Substitutions in a nanobody designed against HypA

The target is the hydrogenase maturation factor HypA from Gammaproteobacteria.

Target sequence: MHELSLCRALIDQLQQQAAVSGFSRVTQIWLEVGVLAAVVPEAMQFGFEAASHGTLAQGAQLHIIRLPAEAYCRACGVKTDIQQRYQPCPHCGEFQLEVVSGETLSVRELEVE

Starting nanobody binder, numbered sequentially rather than by an antibody scheme: QVQLQESGGGLVQAGGSLRLSCAASGSNIIILRMGWYRQAPGKQRELVAAIQLDGSTTYANSVKGRFTISRDNAANTVYLQMNSLKPEDTAVYYCNVKVKFLGGLRIKYWGQGTQVTVSS

Structure prediction before any mutation:
């Protein structure tokens, strides 16, 4: 499952961060997920519960924050919110959108012990 | 690595005073918010007082006028001066700090707690 692999990568990153920042347990995670990141939040929640078992993040509450995607239209120069990577510009109708944000998954905030 | 060192708890008679300290150490960090929470047996952990980087403060109603929170930004240390202590103030007091790292990641750390016991 794609989301399970992402959750395992997240937990690996948390372990690395723990060594640098000096914590041994994560109790809460605020994760920013762009709308274009191809992530189903419910699957992420289920995948996190499974992947976190036996790790520093076991029992941690995962908060998913959806971020909008933005694109720049190369035809008319407007910056606009988008819902899909391949859609026409809402302003001019051309298929010239260049995505500038909304494709990422990143940790915004942790609560730790 | 970020570490918190709490001190200043103990046993005191009603009407007495205690001063709690919590020093946060670490490299390449900014301490955004520092504060104290407390938890009495059988109760939920509650905010006592918090102080922001800009010095603005928040107090629980039950401690206003008796407790004073302050911070030393150069030492990354928060203090809680507790005056006119009452038996109802008996609890484990936890330091809580919100740290911002280079790159924007924020981490909220809890201290291990220090016991405050107020005898009648």
């Amino acid at each position: 499952m794609h989301e399970l692999s992402l959750c395992r990568a997240l937990i690996d990153q948390l372990q690395q961060q723990a060594a640098v920042s000096g914590f041994s347990r994560v109790t809460q995670i605020w994760l920013e997920v762009g709308v274009l990141a191809a992530v189903v939040p419910e699957a992420m929640q289920f995948g996190f519960e499974a992947a976190s078992h036996g790790t520093l993040a076991q029992g941690a509450q995962l908060h998913i924050i959806r971020l909008p995607a933005e694109a720049y239209c190369r035809a008319c120069g407007v910056k606009t919110d988008i819902q899909q990577r391949y859609q026409p510009c809402p302003h001019c109708g051309e298929f010239q959108l260049e995505v500038v944000s909304g494709e990422t998954l990143s940790v915004r905030e942790l609560e730790v012990e | 690595q970020v570490q918190l060192q709490e001190s200043g708890g103990g046993l005191v008679q009603a009407g007495g005073s205690l001063r709690l300290s919590c020093a946060a150490s670490g490299s390449n960090i900014i301490i955004l918010r520092m504060g104290w929470y407390r938890q009495a047996p059988g109760k939920q952990r509650e905010l006592v007082a918090a102080i922001q980087l800009d010095g603005s403060t928040t107090y629980a109603n039950s401690v206003k006028g008796r407790f004073t929170i302050s911070r030393d930004n150069a030492a990354n240390t928060v203090y809680l001066q507790m005056n006119s202590l009452k038996p109802e103030d008996t609890a484990v007091y936890y330091c809580n700090v919100k740290v911002k790292f280079l790159g924007g990641l924020r981490i909220k750390y809890w201290g291990q707690g220090t016991q405050v016991t107020v005898s009648s």

All structures and effects on binding described here are computed predictions, not laboratory measurements.

Step 1. What happens when p.Arg106Ala and p.Lys108Met are made together in the binder's CDR3 loop? Arg106 lies against target Glu109 and forms backbone hydrogen bonds with target Arg108 and Leu110. Lys108 forms a salt bridge with target Glu109, rests on Trp30 and Glu111, and pairs its backbone with Leu110 and Val112.

Prediction: The variant scores below the starting design, which remains the running best. It cannot be placed reliably on the target. Removing two positive charges beside an acidic stretch of strand is a plausible cause, though their effects cannot be separated.

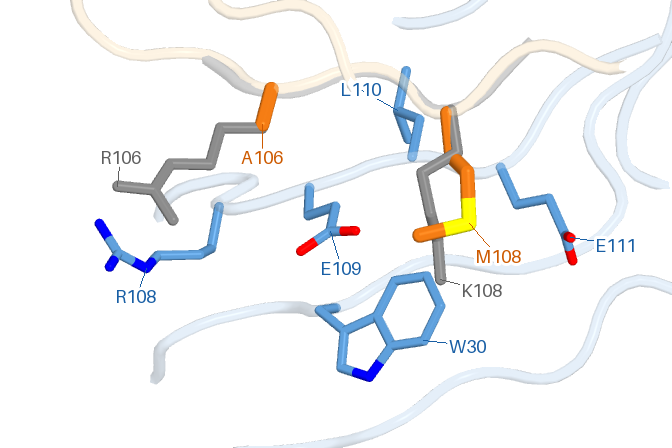
Binder p.Arg106Ala and p.Lys108Met, with old side chains in gray, new ones in orange, and target Trp30, Arg108, Glu109, Leu110 and Glu111 in blue. Each close-up shows one of several predicted models, with close polar atoms joined by dashes; the text follows the consensus of the predictions, so the two can differ.

Step 2. How does p.Arg106Asp fare? It reverses the charge of the binder side chain lying against target Glu109.

Prediction: It scores far below the running best, and its binding mode is uncertain. Aspartate would put a negative charge near the glutamate, so repulsion may contribute.

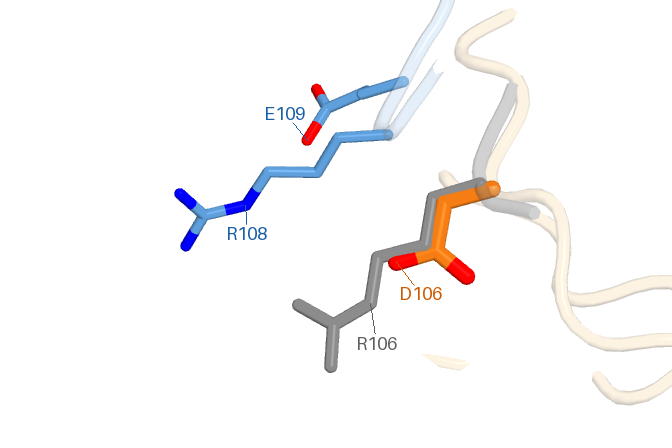
Binder p.Arg106Asp with target Arg108 and Glu109.

Step 3. What follows from p.Leu105Phe with p.Tyr109Lys, both in CDR3? Binder Leu105 sits against Gln17 on a target helix and Val107 on a strand. Binder Tyr109 hydrogen-bonds to the backbone of target Ser21 and covers Phe23 and Val112.

Prediction: The pair scores far below the running best, with no dependable complex. Phenylalanine may crowd the leucine's site, while lysine trades an aromatic ring for a charge beside hydrophobic residues. Either could be responsible.

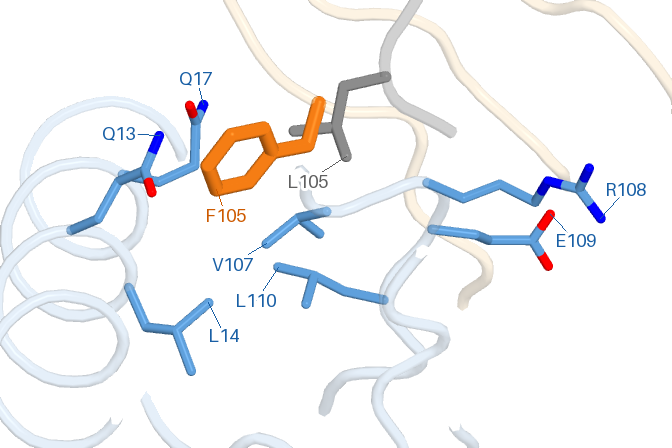
Binder p.Leu105Phe with target residues including Leu14, Gln17, Val107 and Leu110.

Step 4. What does p.Arg106Lys do? The binder's arginine rests on target Glu109 while its backbone pairs with Arg108 and Leu110.

Prediction: The variant scores about level with the running best and is not kept. Lysine still meets Glu109 and holds the backbone bond to Leu110, although the bond to Arg108 is not seen. Another long, positive side chain seems an adequate replacement.

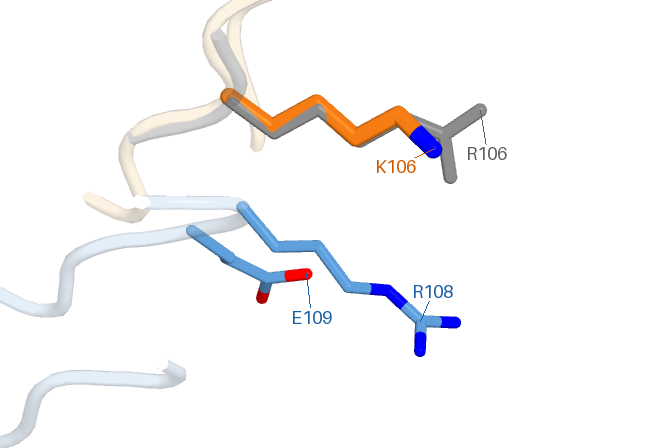
Binder p.Arg106Lys with target Arg108 and Glu109.

Step 5. How does p.Arg106Lys fare alongside p.Leu105Tyr? In the running best, these binder neighbors contact target Gln17 and Val107 (Leu105) and the strand from Arg108 to Leu110 (Arg106).

Prediction: Together they score far below the running best and leave the binder's placement unresolved. Since the lysine alone made little difference, suspicion falls on tyrosine, whose large ring may fit poorly between helix and strand.

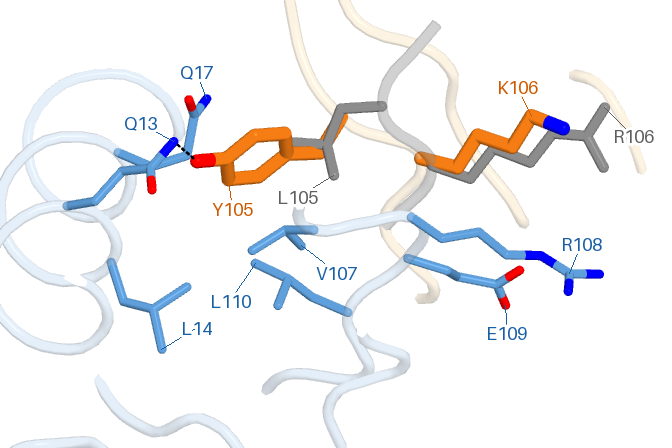
Binder p.Leu105Tyr and p.Arg106Lys with target residues including Gln17, Val107, Arg108 and Glu109.

Step 6. What about p.Gly104His with p.Leu105Val? Binder Gly104, also in CDR3, only grazes target Arg108, while Leu105 reaches Gln17 and Val107.

Prediction: This combination scores far below the running best, and no trustworthy arrangement emerges. Valine may be too short to fill the leucine's place, or histidine may restrict a bend that glycine allows. This step cannot distinguish the two.

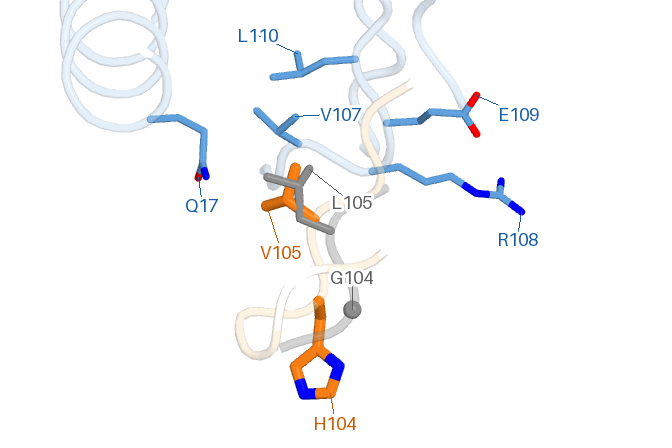
Binder p.Gly104His and p.Leu105Val with target residues including Gln17, Val107 and Arg108.

Step 7. What comes of pairing p.Phe101Ile with p.Leu105Tyr? Phe101 in the binder's CDR3 leans on target Ser21, and Leu105 on Gln17 and Val107.

Prediction: The result scores below the running best, with too uncertain a structure to read contacts from. Both designs carrying Tyr105 have lost ground, consistent with a poor fit for that ring. The isoleucine's own effect is unknown.

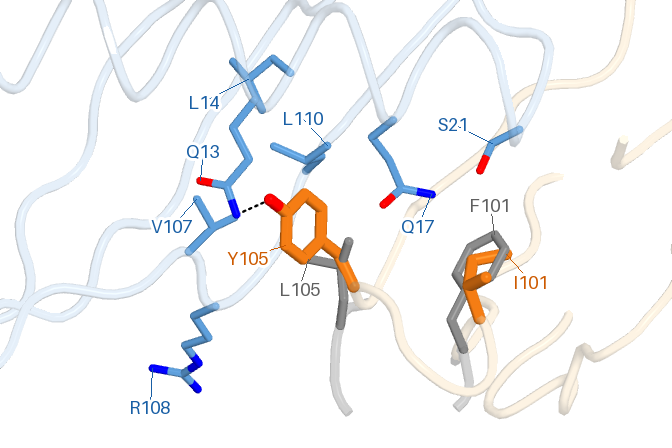
Binder p.Phe101Ile and p.Leu105Tyr with target residues including Gln17, Ser21 and Val107.

Step 8. How does the binder respond to p.Lys108Arg? The lysine forms a salt bridge with target Glu109, lies across Trp30 and Glu111, and makes backbone bonds with Leu110 and Val112.

Prediction: Arginine scores above the starting design and is carried forward in a new running best. It retains all those contacts and also packs against Glu109. Its broad, flat guanidinium group probably covers this aromatic and acidic patch more fully than lysine's small amino group.

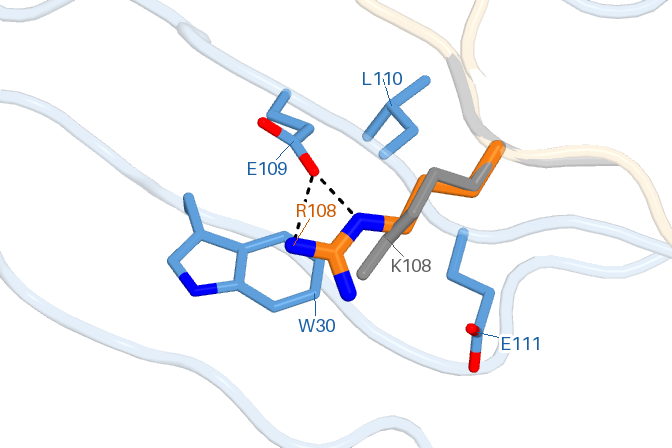
Binder p.Lys108Arg with target Trp30, Glu109, Leu110 and Glu111.

Step 9. What is the effect of p.Tyr109Asn? In the running best, the binder's tyrosine hydrogen-bonds to the backbone of target Ser21 and rests on Val112.

Prediction: Asparagine scores below the running best. The bond to Ser21 is gone, and Val112 is only brushed. Although asparagine can form hydrogen bonds, it appears too short to do either of the tyrosine's jobs.

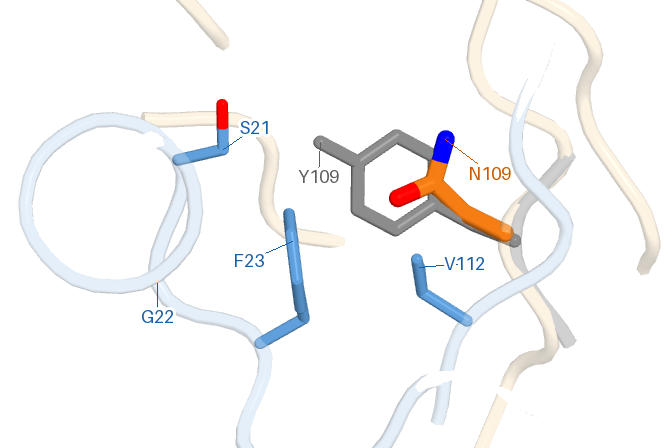
Binder p.Tyr109Asn with target Ser21, Gly22, Phe23 and Val112.

Step 10. What happens with p.Gly104Asp? The binder's glycine makes only a glancing contact with the positively charged target Arg108.

Prediction: The substitution scores below the running best. Aspartate hardly meets Arg108 and forms no salt bridge. Elsewhere, binder Gln1 and Val2 lose contacts with target Ser21, and Leu105 loses target Val107. This suggests that replacing glycine shifts the loop and the way the binder sits.

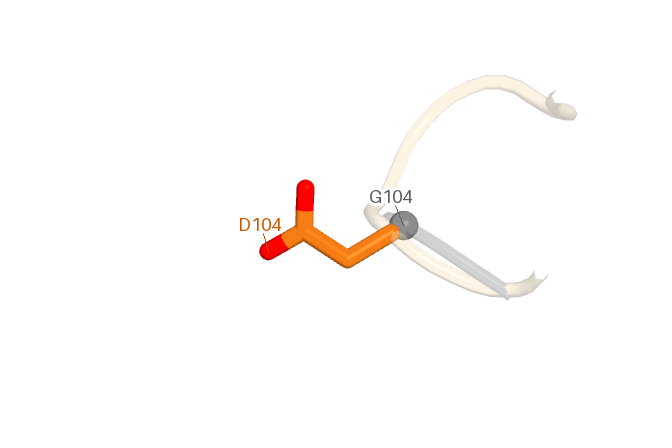
Binder p.Gly104Asp, with no target residue close enough to be drawn.

Step 11. How do p.Gly104Ala and p.Arg106Lys fare together? Binder Gly104 skims target Arg108, and Arg106 runs along Arg108, Glu109 and Leu110.

Prediction: They score below the running best. Both positions keep their contacts, so these offer no explanation. Lysine was roughly neutral earlier, which points tentatively to alanine: even a methyl group may hinder a backbone shape available to glycine.

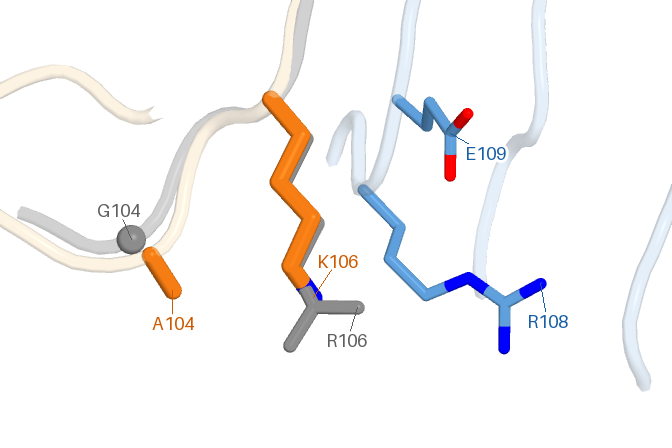
Binder p.Gly104Ala and p.Arg106Lys with target Arg108 and Glu109.

Step 12. What does p.Arg106Lys do alone, now that the binder carries Arg108? Arg106 still lies on target Glu109, with backbone bonds to target Arg108 and Leu110.

Prediction: It scores about the same as the running best and is not adopted. Lysine preserves all of these contacts. This strengthens the inference that alanine caused the drop in step 11.

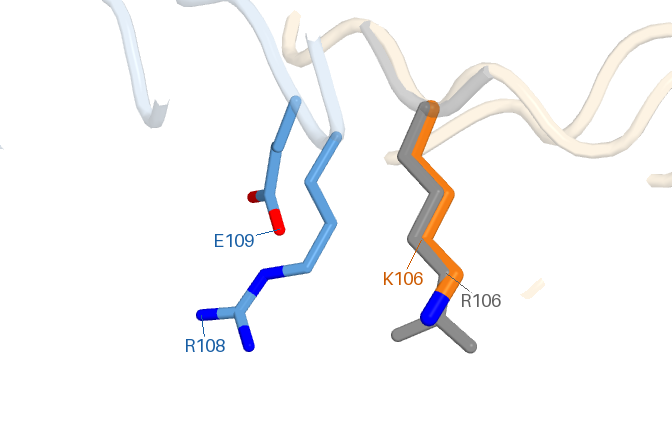
Binder p.Arg106Lys with target Arg108 and Glu109.

Step 13. What changes with p.Lys98Arg? This lysine, early in the binder's CDR3, touches target Glu109 and forms a salt bridge with it.

Prediction: The variant scores above the running best and takes its place, so Arg98 joins Arg108. The salt bridge persists, while the packing contact is no longer seen. Arginine may meet the carboxylate with better geometry, but the contacts alone do not account for the gain.

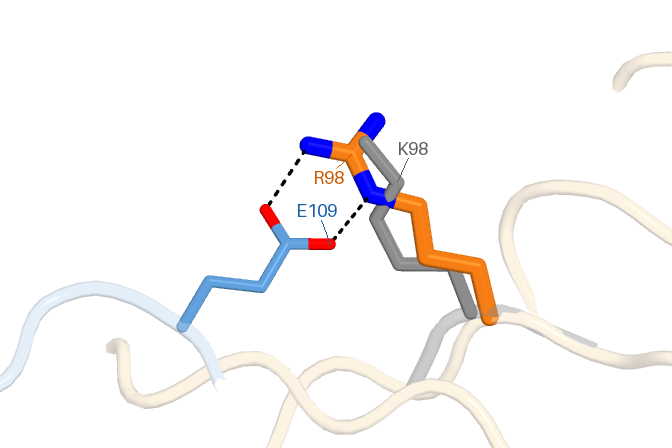
Binder p.Lys98Arg with target Glu109.

Step 14. What is the outcome of p.Gly104Thr? The binder's glycine remains at the fringe of the interface, just reaching target Arg108.

Prediction: Threonine scores below the running best. It makes the same marginal contact, and although binder Arg106 no longer sits close to the like charge of target Arg108, there is no net benefit. With aspartate, alanine and threonine all in lower-scoring designs, the loop probably depends on glycine's backbone freedom.

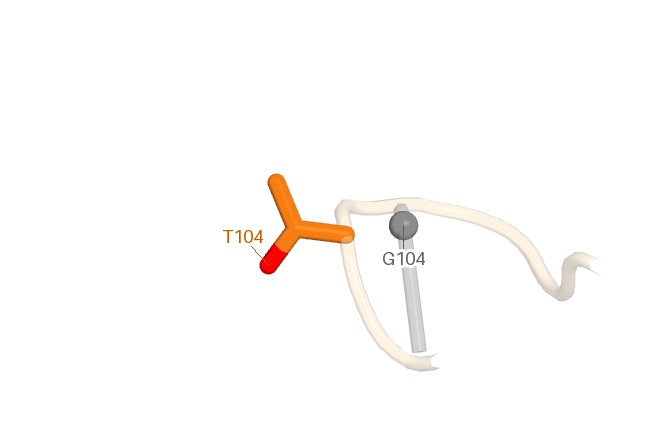
Binder p.Gly104Thr, with no target residue near enough to be shown.

Step 15. How does p.Arg108Tyr perform? The binder's arginine spreads over target Trp30, Glu109 and Glu111, forms a salt bridge with Glu109, and pairs its backbone with Leu110 and Val112.

Prediction: Tyrosine scores far below the running best, and the complex is no longer well defined. A ring could in principle stack on Trp30, but it cannot supply the salt bridge, so the missing charge is a likely cause.

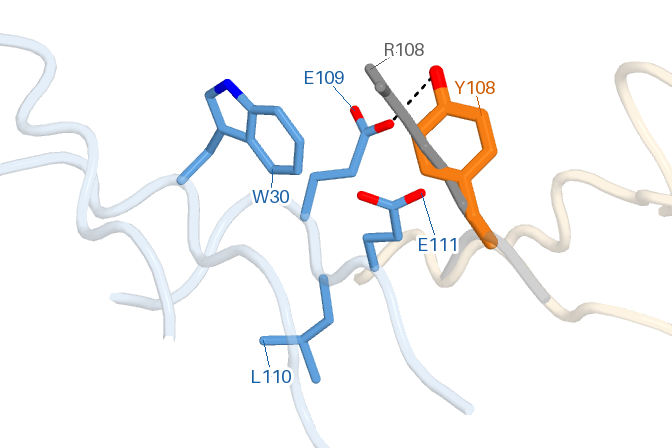
Binder p.Arg108Tyr with target Trp30, Glu109, Leu110 and Glu111.

Step 16. What about p.Arg108Ser? It puts a small, polar side chain where the binder's arginine spans target Trp30, Glu109 and Glu111.

Prediction: Serine scores far below the running best. It keeps the backbone bonds, touches Glu111 and hydrogen-bonds to Glu109, and binder Tyr109 gains contact with target Phe23. However, the salt bridge and the contact with Trp30 disappear. A neutral hydrogen bond seems a poor substitute for charge and reach.

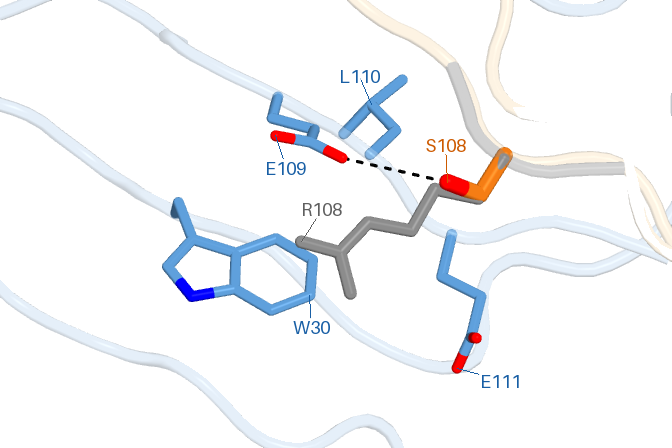
Binder p.Arg108Ser with target Trp30, Glu109, Leu110 and Glu111.

Step 17. What results from p.Arg106Gln? Binder Arg106 rests on target Glu109 and pairs its backbone with Arg108 and Leu110, with its positive charge close to that of target Arg108.

Prediction: The design scores far below the running best. Glutamine keeps the backbone bonds and packing and removes the like-charge pairing, so the contacts do not explain the loss. Given that lysine is tolerated and aspartate is not, positive charge near Glu109 probably matters even without a direct salt bridge.

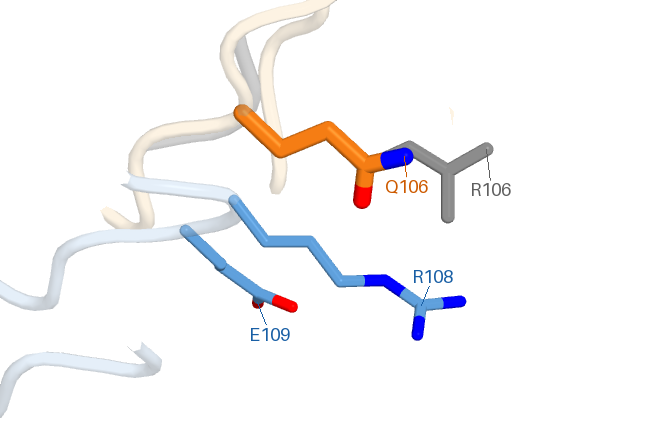
Binder p.Arg106Gln with target Arg108 and Glu109.

Step 18. What happens when p.Leu102Pro accompanies p.Arg106Lys? Leu102 in the binder's CDR3 has no consistent contact with the target. Arg106 follows the target strand from Arg108 to Leu110, near the positive charge of Arg108.

Prediction: The pair scores above the running best, and both substitutions are kept. Proline also stays clear of the target. Lysine retains the backbone bonds and the contact with Glu109, without the close approach of like charges. Proline might steady the loop, but it was never tried alone, and lysine was neutral only in earlier backgrounds, so neither can take sole credit.

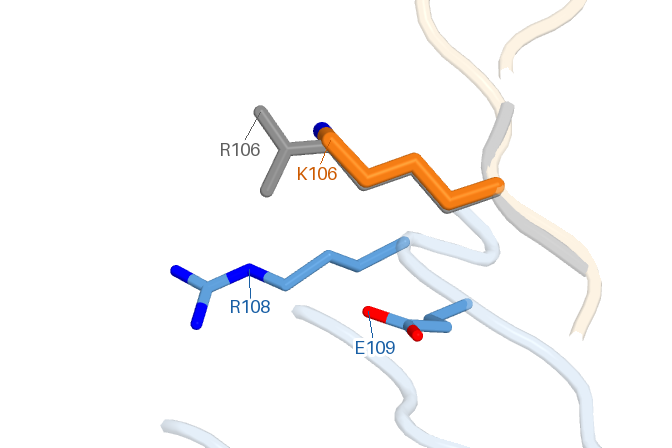
Binder p.Arg106Lys with target Arg108 and Glu109.

The best design overall carries p.Lys98Arg, p.Leu102Pro, p.Arg106Lys and p.Lys108Arg. It scores far above the starting design, and its interface is predicted with confidence.

Final sequence: QVQLQESGGGLVQAGGSLRLSCAASGSNIIILRMGWYRQAPGKQRELVAAIQLDGSTTYANSVKGRFTISRDNAANTVYLQMNSLKPEDTAVYYCNVRVKFPGGLKIRYWGQGTQVTVSS

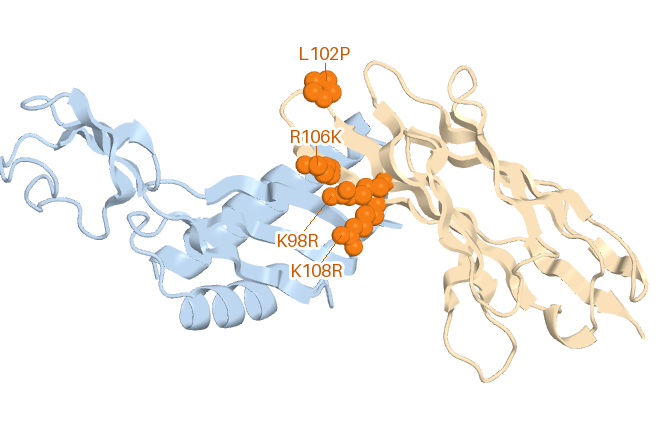
The final complex, with the target in pale blue, the binder in pale orange, and side chains that differ from the start as orange spheres.

For this target, the predictions favor a CDR3 that lies along the strand from target Arg108 to Val112, held by backbone hydrogen bonds from binder positions 106 and 108. They also favor positive charge around target Glu109: arginine at binder 98 and 108 for salt bridges, the latter also covering Trp30 and Glu111, and lysine or arginine at 106.

Beside these charges, the favored design places Leu105 against target Gln17 and Val107, and Tyr109 against Phe23 and Val112, with a hydrogen bond to the Ser21 backbone. Binder Ile107 lies on target Phe23, Leu110 and Val112, Trp110 meets Glu111, and Gln1, Val2 and Phe101 gather around Ser21, though none of these five was varied alone. Glycine is preferred at binder 104, and proline at 102 is favored in combination with Lys106.

The predictions argue against neutral or acidic residues at binder 106, uncharged residues at 108, a short side chain at 109, and any of the tested replacements for Gly104. Aromatic rings or valine at 105 also look unfavorable, although that evidence comes only from paired substitutions.